# Changing a minibinder against an ArsR/SmtB family metalloregulator

The target is a metalloregulator ArsR/SmtB family transcription factor from Pseudomonadota.

Target sequence: MDRVVFFKCLADATRLRILNLLLCKGELCVCDLMTATQESQPKISRHLALLRTHQILLDERRGQWVYYRLNPDLPPWAELILAQLKPSQDALSTDDLARLDNTCSVNC

Starting binder: MEEEFLRTFRKYADDNATFYVEYLIYNALNSEDAEFFYELLKEYVDEFIENMEDEDEEDIEEFRRESRRLLRYLRRRIRRRRRRR

Here is the predicted structure of the unmutated complex.
């Protein structure tokens, strides 16, 4: 993993919110991320594609849904950096998690 | 035309976005509400391009040109159907 590429992938507010949600929940689909962030599908899907292209995220298809998670093979220095995202919670990240935890999952 | 656009779009988008855009294109070609789906597609693509700022400028411009070609094609198809009525 090129360090410059890694930091460029983190240098976006939306991508940082996505990464924090995945750090907290482990695994999420596009719909979950849209609900949590209140951002549109074109925006979320574009950022997910960028993170997957650079192998920060992995995707897995389960039926008609694609789930995303952090790449477990990230080098230890990258994992340590990502771990620091959670302790510096801002209001947006806290609200993101609250929206996701309050989502009704009936019939899902 | 739509196949060339989708081939390029898949380079930058995940599978969820690709499926949704295919749905919008299909309905802009075939639905009684084609203008509605055309406007949704236009808005979606415009926003998607706004979030491509991390790509090379040349690649963004090429995709923008491909997007405009698709949208013009769809708009011409919609206009022809209205005139036949």
């Amino acid at each position: 993993m090129d360090r410059v590429v890694f930091f460029k992938c983190l240098a976006d507010a939306t991508r940082l919110r996505i990464l924090n949600l995945l750090l907290c929940k482990g695994e999420l689909c596009v719909c979950d991320l849209m609900t949590a962030t209140q951002e549109s599908q074109p925006k979320i899907s574009r950022h997910l594609a960028l993170l997957r292209t650079h192998q920060i995220l992995l995707d897995e298809r389960r039926g008609q849904w694609v789930y995303y998670r952090l790449n477990p093979d990230l080098p230890p220095w990258a994992e340590l950096i990502l771990a620091q995202l959670k302790p510096s919670q801002d209001a947006l990240s806290t609200d993101d998690l609250a929206r996701l935890d309050n989502t009704c999952s009936v019939n899902c | 035309m739509e196949e060339e656009f989708l081939r390029t779009f898949r380079k930058y988008a995940d599978d969820n976005a690709t499926f949704y855009v295919e749905y919008l294109i299909y309905n802009a070609l075939n639905s009684e509400d084609a203008e509605f789906f055309y406007e949704l597609l236009k808005e979606y693509v415009d926003e998607f391009i706004e979030n491509m700022e991390d790509e090379d400028e040349e690649d963004i411009e090429e995709f923008r040109r491909e997007s405009r070609r698709l949208l013009r094609y769809l708009r011409r198809r919609i206009r022809r159907r209205r005139r036949r009525r």

All structures, and the effect of every sequence change, are computed predictions rather than measurements.

## Tryptophan in place of Tyr44

With tryptophan in place of the binder's Tyr44, the design ranks about the same. Both rings rest against target Gln41 and Pro42 from helix 3, so the larger one finds no new partner. The starting binder remains the template.

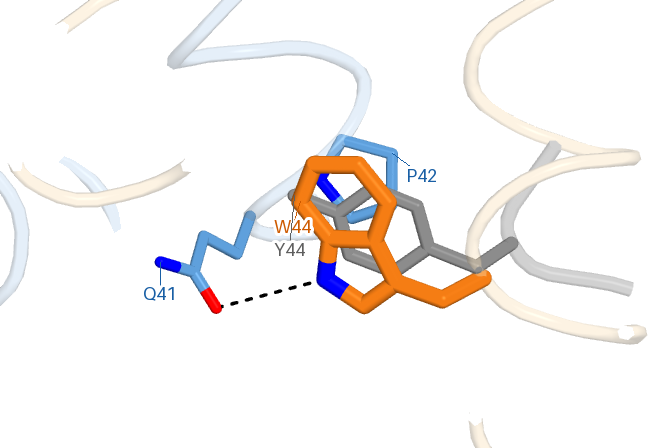
Tryptophan (orange) in place of Tyr44 (gray), with target Gln41 and Pro42 (blue). Only one of the repeated predictions is pictured each time, with dashes for its possible hydrogen bonds; the text counts only contacts that most of the models share.

## Glutamine in place of Tyr12, isoleucine in place of Asn16, asparagine in place of Tyr20

These three changes rank far worse, with no reliable docking. In the template, Tyr12's backbone hydrogen-bonds to target Arg46, Asn16 touches target Val30, and Tyr20 only grazes target Gln41. The damage can't be assigned to any one change.

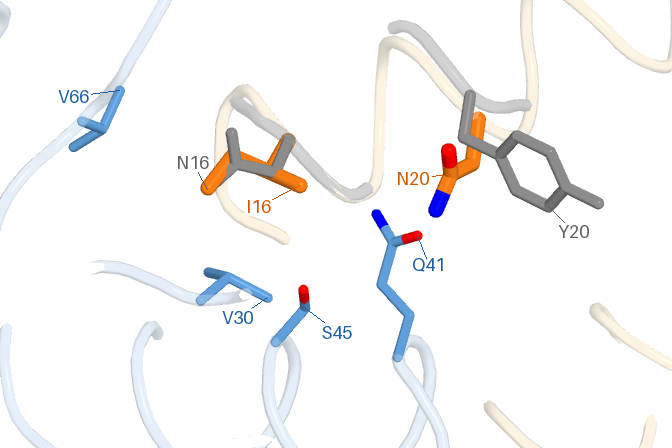
Isoleucine at 16 and asparagine at 20, overlaid on the template's pose near target Val30, Gln41, Ser45 and Val66.

## Proline in place of Phe19

Predicted affinity increases with proline in place of Phe19, in binder helix 2. Neither residue holds a steady target contact, but nearby Asp14 gains backbone hydrogen bonds to target Ser45, and Tyr12 settles against target Arg46. Proline restricts the backbone, so it may reposition the preceding loop. This becomes the template.

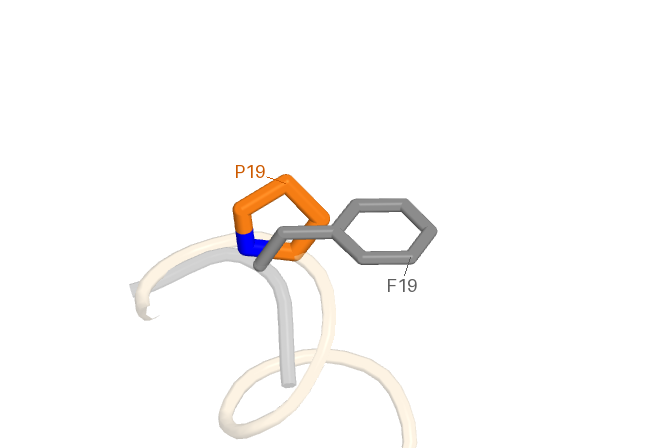
Proline in place of Phe19, with no target residue close enough to show.

## Glutamate in place of Asp14, glutamine in place of Met52

This pair of loop changes underperforms badly in silico, leaving no dependable pose. The binder's Asp14 hydrogen-bonds to target Ser45 and Tyr68 and lies against target Leu48, whereas Met52 hardly reaches target Arg46. Glutamate's extra carbon could upset that close fit, though it isn't tested alone.

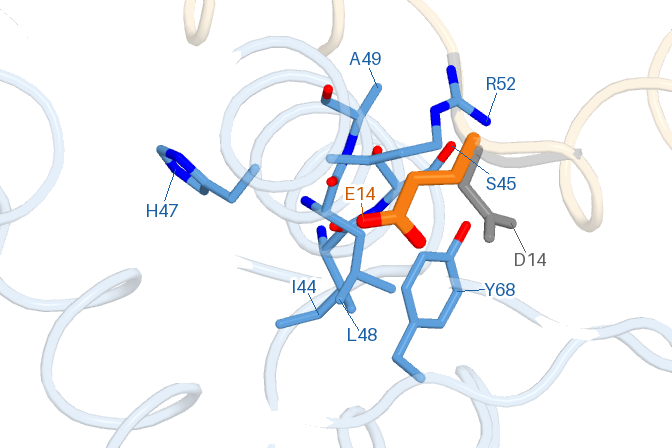
Glutamate in place of Asp14, overlaid on the template's pose near target Ser45, Leu48 and Tyr68.

## Glutamine in place of Asn16

Glutamine in place of Asn16 leaves the ranking essentially unchanged. The longer amide in helix 2 keeps its contacts with target Val30 and Val66, and also reaches Trp65 and the backbone of Gln64. Meanwhile, binder Asp14 loses its backbone-to-backbone bond with target Ser45, which may offset the gain. The template keeps Asn16.

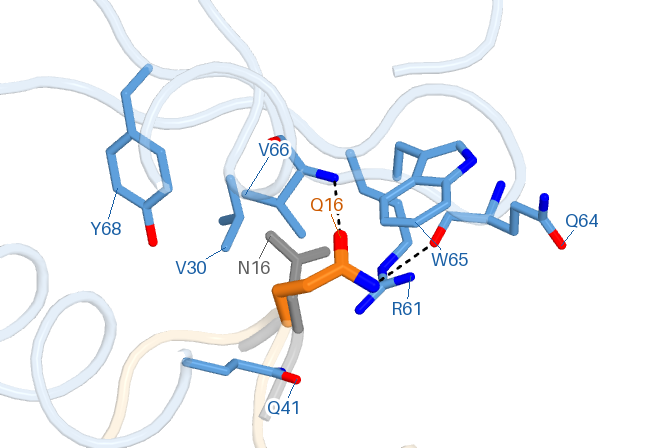
Glutamine in place of Asn16, with target Val30, Gln64, Trp65 and Val66.

## Arginine in place of Asp14, tyrosine in place of Asn16, glutamine in place of Glu55

Predicted affinity decreases sharply for this combination, and the complex can't be placed with confidence. Two small polar binder residues become bulky, and the Glu55 loop loses the charge that pairs with target Arg46. Any of these could be responsible.

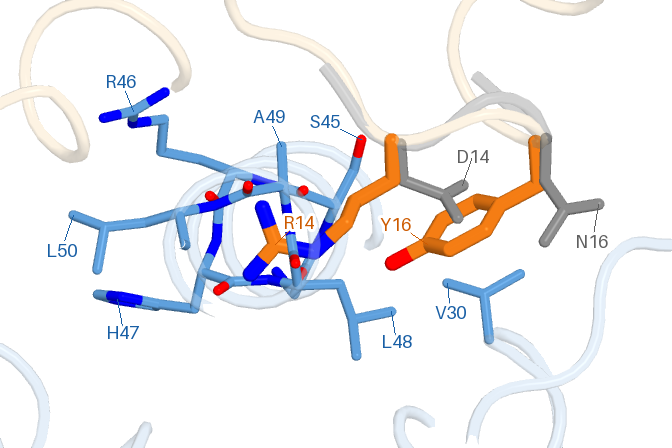
Arginine at 14 and tyrosine at 16, overlaid on the template's pose near target Val30, Ser45 and Leu48.

## Leucine in place of Ala13, threonine in place of Asp54

The design carrying both changes ranks much worse and has no trustworthy pose. Threonine cannot reproduce the salt bridge from binder Asp54 to target Arg15. Leucine adds bulk where Ala13's backbone bonds to target Arg52. Both loop changes are plausible culprits.

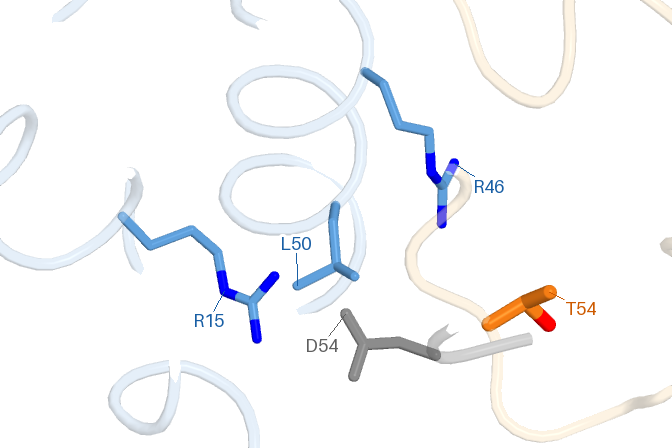
Threonine in place of Asp54, overlaid on the template's pose near target Arg15, Arg46 and Leu50.

## Asparagine in place of Glu47, glutamate in place of Phe48

Together, these helix 3 changes underperform by a wide margin in silico, and docking becomes uncertain. Binder Glu47 had hydrogen-bonded to target Ser40, while Phe48 covered target Pro42 and Arg46. Asparagine may be too short for the first job, and a carboxylate is a poor substitute for a ring against proline.

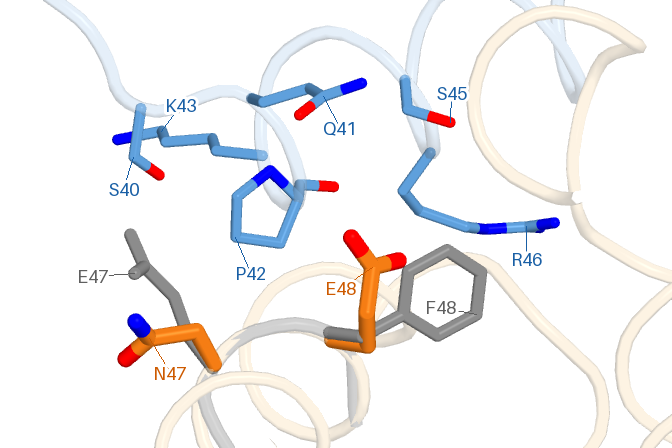
Asparagine at 47 and glutamate at 48, overlaid on the template's pose near target Ser40, Pro42 and Arg46.

## Leucine in place of Arg10, arginine in place of Ala13, histidine in place of Asn16

This trio also ranks far worse, without a credible pose. Binder Arg10, in helix 1, only brushes target Arg52. The new Arg13 brings positive charge toward that same arginine, and histidine replaces the amide that bonded to target Val66's backbone. This design can't separate their effects.

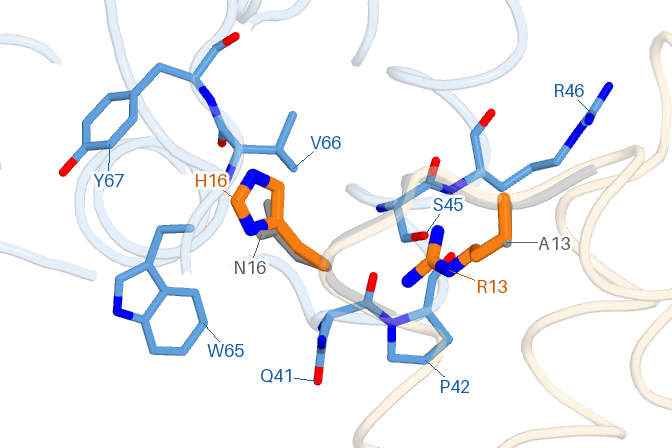
Arginine at 13 and histidine at 16, overlaid on the template's pose near target Ser45, Trp65 and Val66.

## Tryptophan in place of Tyr44, glutamate in place of Asp54

This pair outperforms the template in silico. Binder Trp44 sits on target Gln41 and Pro42, as tyrosine did. Glu54 preserves the salt bridge to target Arg15 and the contact with Leu50, although it comes near the target's negative Asp12.

The contacts don't explain the gain. Tryptophan alone was neutral on an earlier template, which hints at glutamate or the combination. Both changes are carried forward.

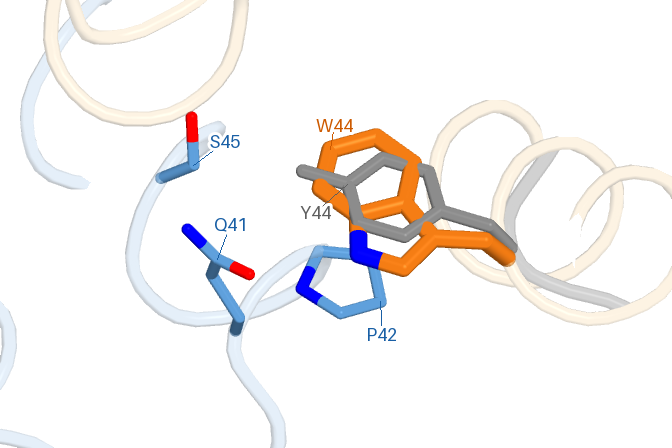
Tryptophan in place of Tyr44, with target Gln41, Pro42 and Ser45.

## Leucine in place of Pro19

Predicted affinity decreases with leucine in place of Pro19. Leucine reaches target Arg61, which proline did not, but binder Asp14 trades its backbone-to-backbone bond with target Ser45 for a side-chain one. In this template, loop geometry may matter more than the added contact, and proline stays.

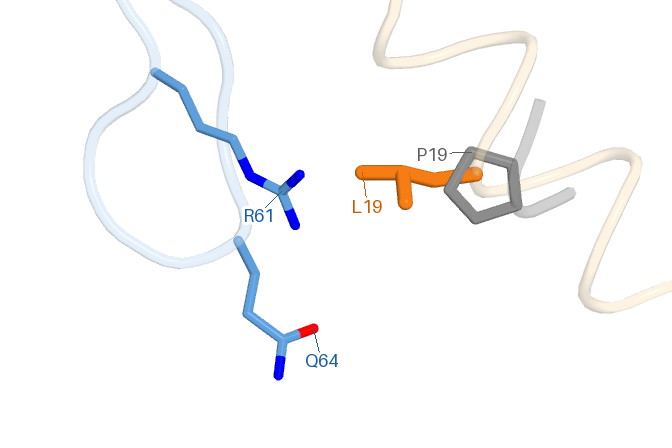
Leucine in place of Pro19, with target Arg61 and Gln64.

## Leucine in place of Pro19, alanine in place of Ser67

Paired with alanine in place of Ser67, leucine at 19 again ranks worse. Binder position 67, in helix 4, has no lasting target contact with either residue. Leu19 now only skims target Arg61, while Asp14 loses the same backbone bond and its contact with target Leu48.

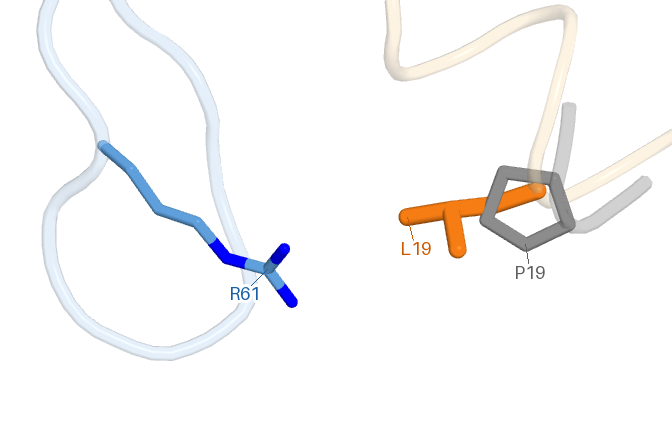
Leucine in place of Pro19, with target Arg61.

## Arginine in place of Ala13

On its own, arginine in place of Ala13 causes a large decrease in predicted affinity, and no convincing pose remains. The binder loop's backbone had bonded to target Arg52, so crowding or charge repulsion is a reasonable inference. This change could have been enough to sink the earlier trio containing it.

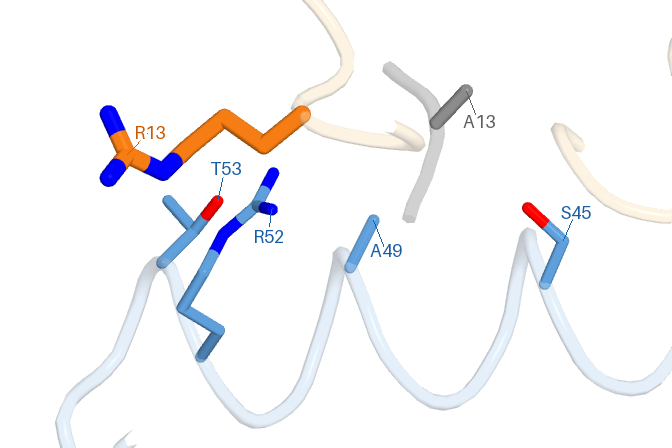
Arginine in place of Ala13, overlaid on the template's pose near target Ala49, Arg52 and Thr53.

## Glycine in place of Ala13, glutamine in place of Asp14, tyrosine in place of Phe48

These changes underperform heavily in silico, with the docking unresolved. Glycine may loosen the binder loop, glutamine alters the group bonded to target Tyr68, and tyrosine adds a hydroxyl to the ring on target Pro42. Every design replacing Asp14 has fared badly, but always with other changes present.

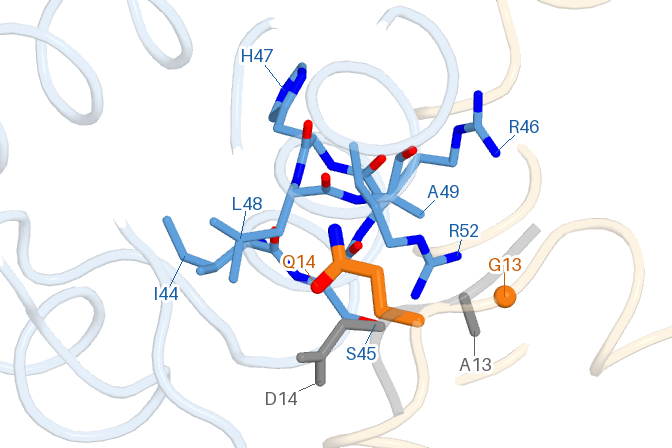
Glycine at 13 and glutamine at 14, overlaid on the template's pose near target Ser45, Leu48 and Arg52.

## Lysine in place of Glu47

Lysine in place of the binder's Glu47 ranks worse. It still leans on target Pro42, but the hydrogen bond to Ser40 disappears. That suggests the carboxylate matters, and a positive charge near target Lys43 may add to the cost. Glu47 stays.

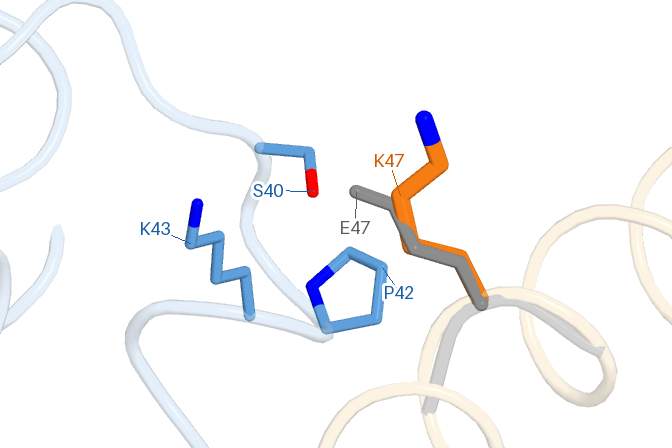
Lysine in place of Glu47, with target Ser40, Pro42 and Lys43.

## Leucine in place of Asp15, glutamine in place of Asn16, leucine in place of Pro19

With these three helix 2 changes, predicted affinity increases. Binder Asp15 had a salt bridge to target Arg52 but sat near the like charge of Asp59. Leu15 instead packs against target Val66, Gln16 adds contact with Trp65, and both bond through their backbones to target Tyr68. Leu19 meets target Arg61.

Separately, on earlier templates, Gln16 was neutral and Leu19 unfavorable. Trading a charge for nonpolar packing at 15 may therefore be the key, though no design isolates it. All three changes are kept.

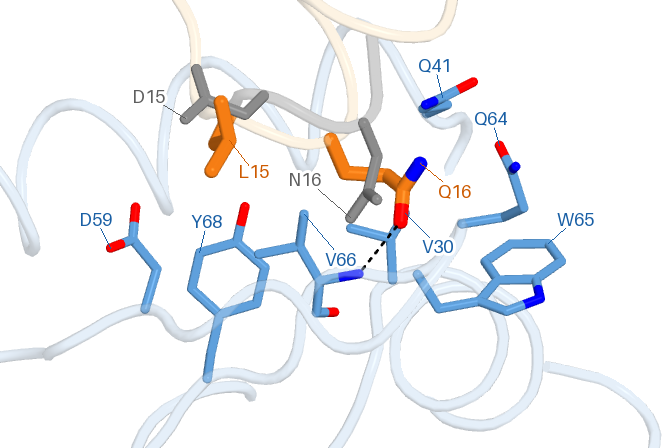
Leucine at 15 and glutamine at 16, with target Val30, Asp59, Trp65, Val66 and Tyr68.

## What the predictions favor

That last design is the best overall, ranking far better than the start with a confidently predicted interface. It carries Leu15, Gln16, Leu19, Trp44 and Glu54.

Final binder: MEEEFLRTFRKYADLQATLYVEYLIYNALNSEDAEFFYELLKEWVDEFIENMEEEDEEDIEEFRRESRRLLRYLRRRIRRRRRRR

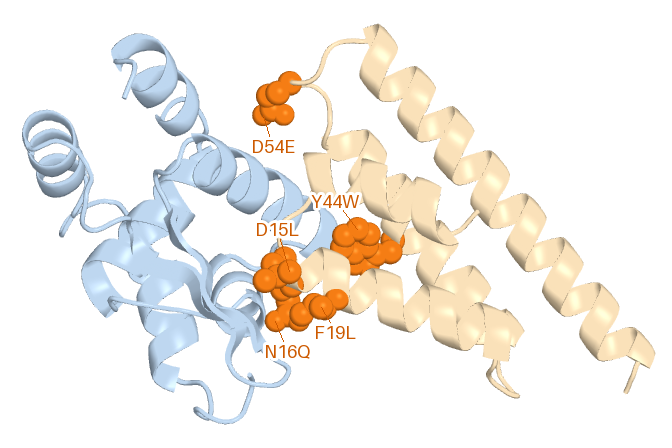
The final complex, with the target pale blue, the binder pale orange and the changed side chains as orange spheres.

Along the target's Ser45, Val66 and Tyr68, the predictions favor alanine at binder position 13, a short carboxylate at 14, a nonpolar side chain at 15 and an amide at 16. Position 19 depends on context: proline ranks better beside Asp15 and Asn16, while leucine works with Leu15 and Gln16.

Over target Pro42, the favored designs keep aromatic rings at binder positions 44 and 48. They also keep acidic side chains at 47, 54 and 55, facing target Ser40, Arg15 and Arg46 respectively.

The clearest things to avoid are arginine at binder position 13 and lysine at 47, each unfavorable alone. Replacing Asp14 or Phe48, or removing the charge at 54 or 55, also looks risky, though that evidence comes only from combined changes.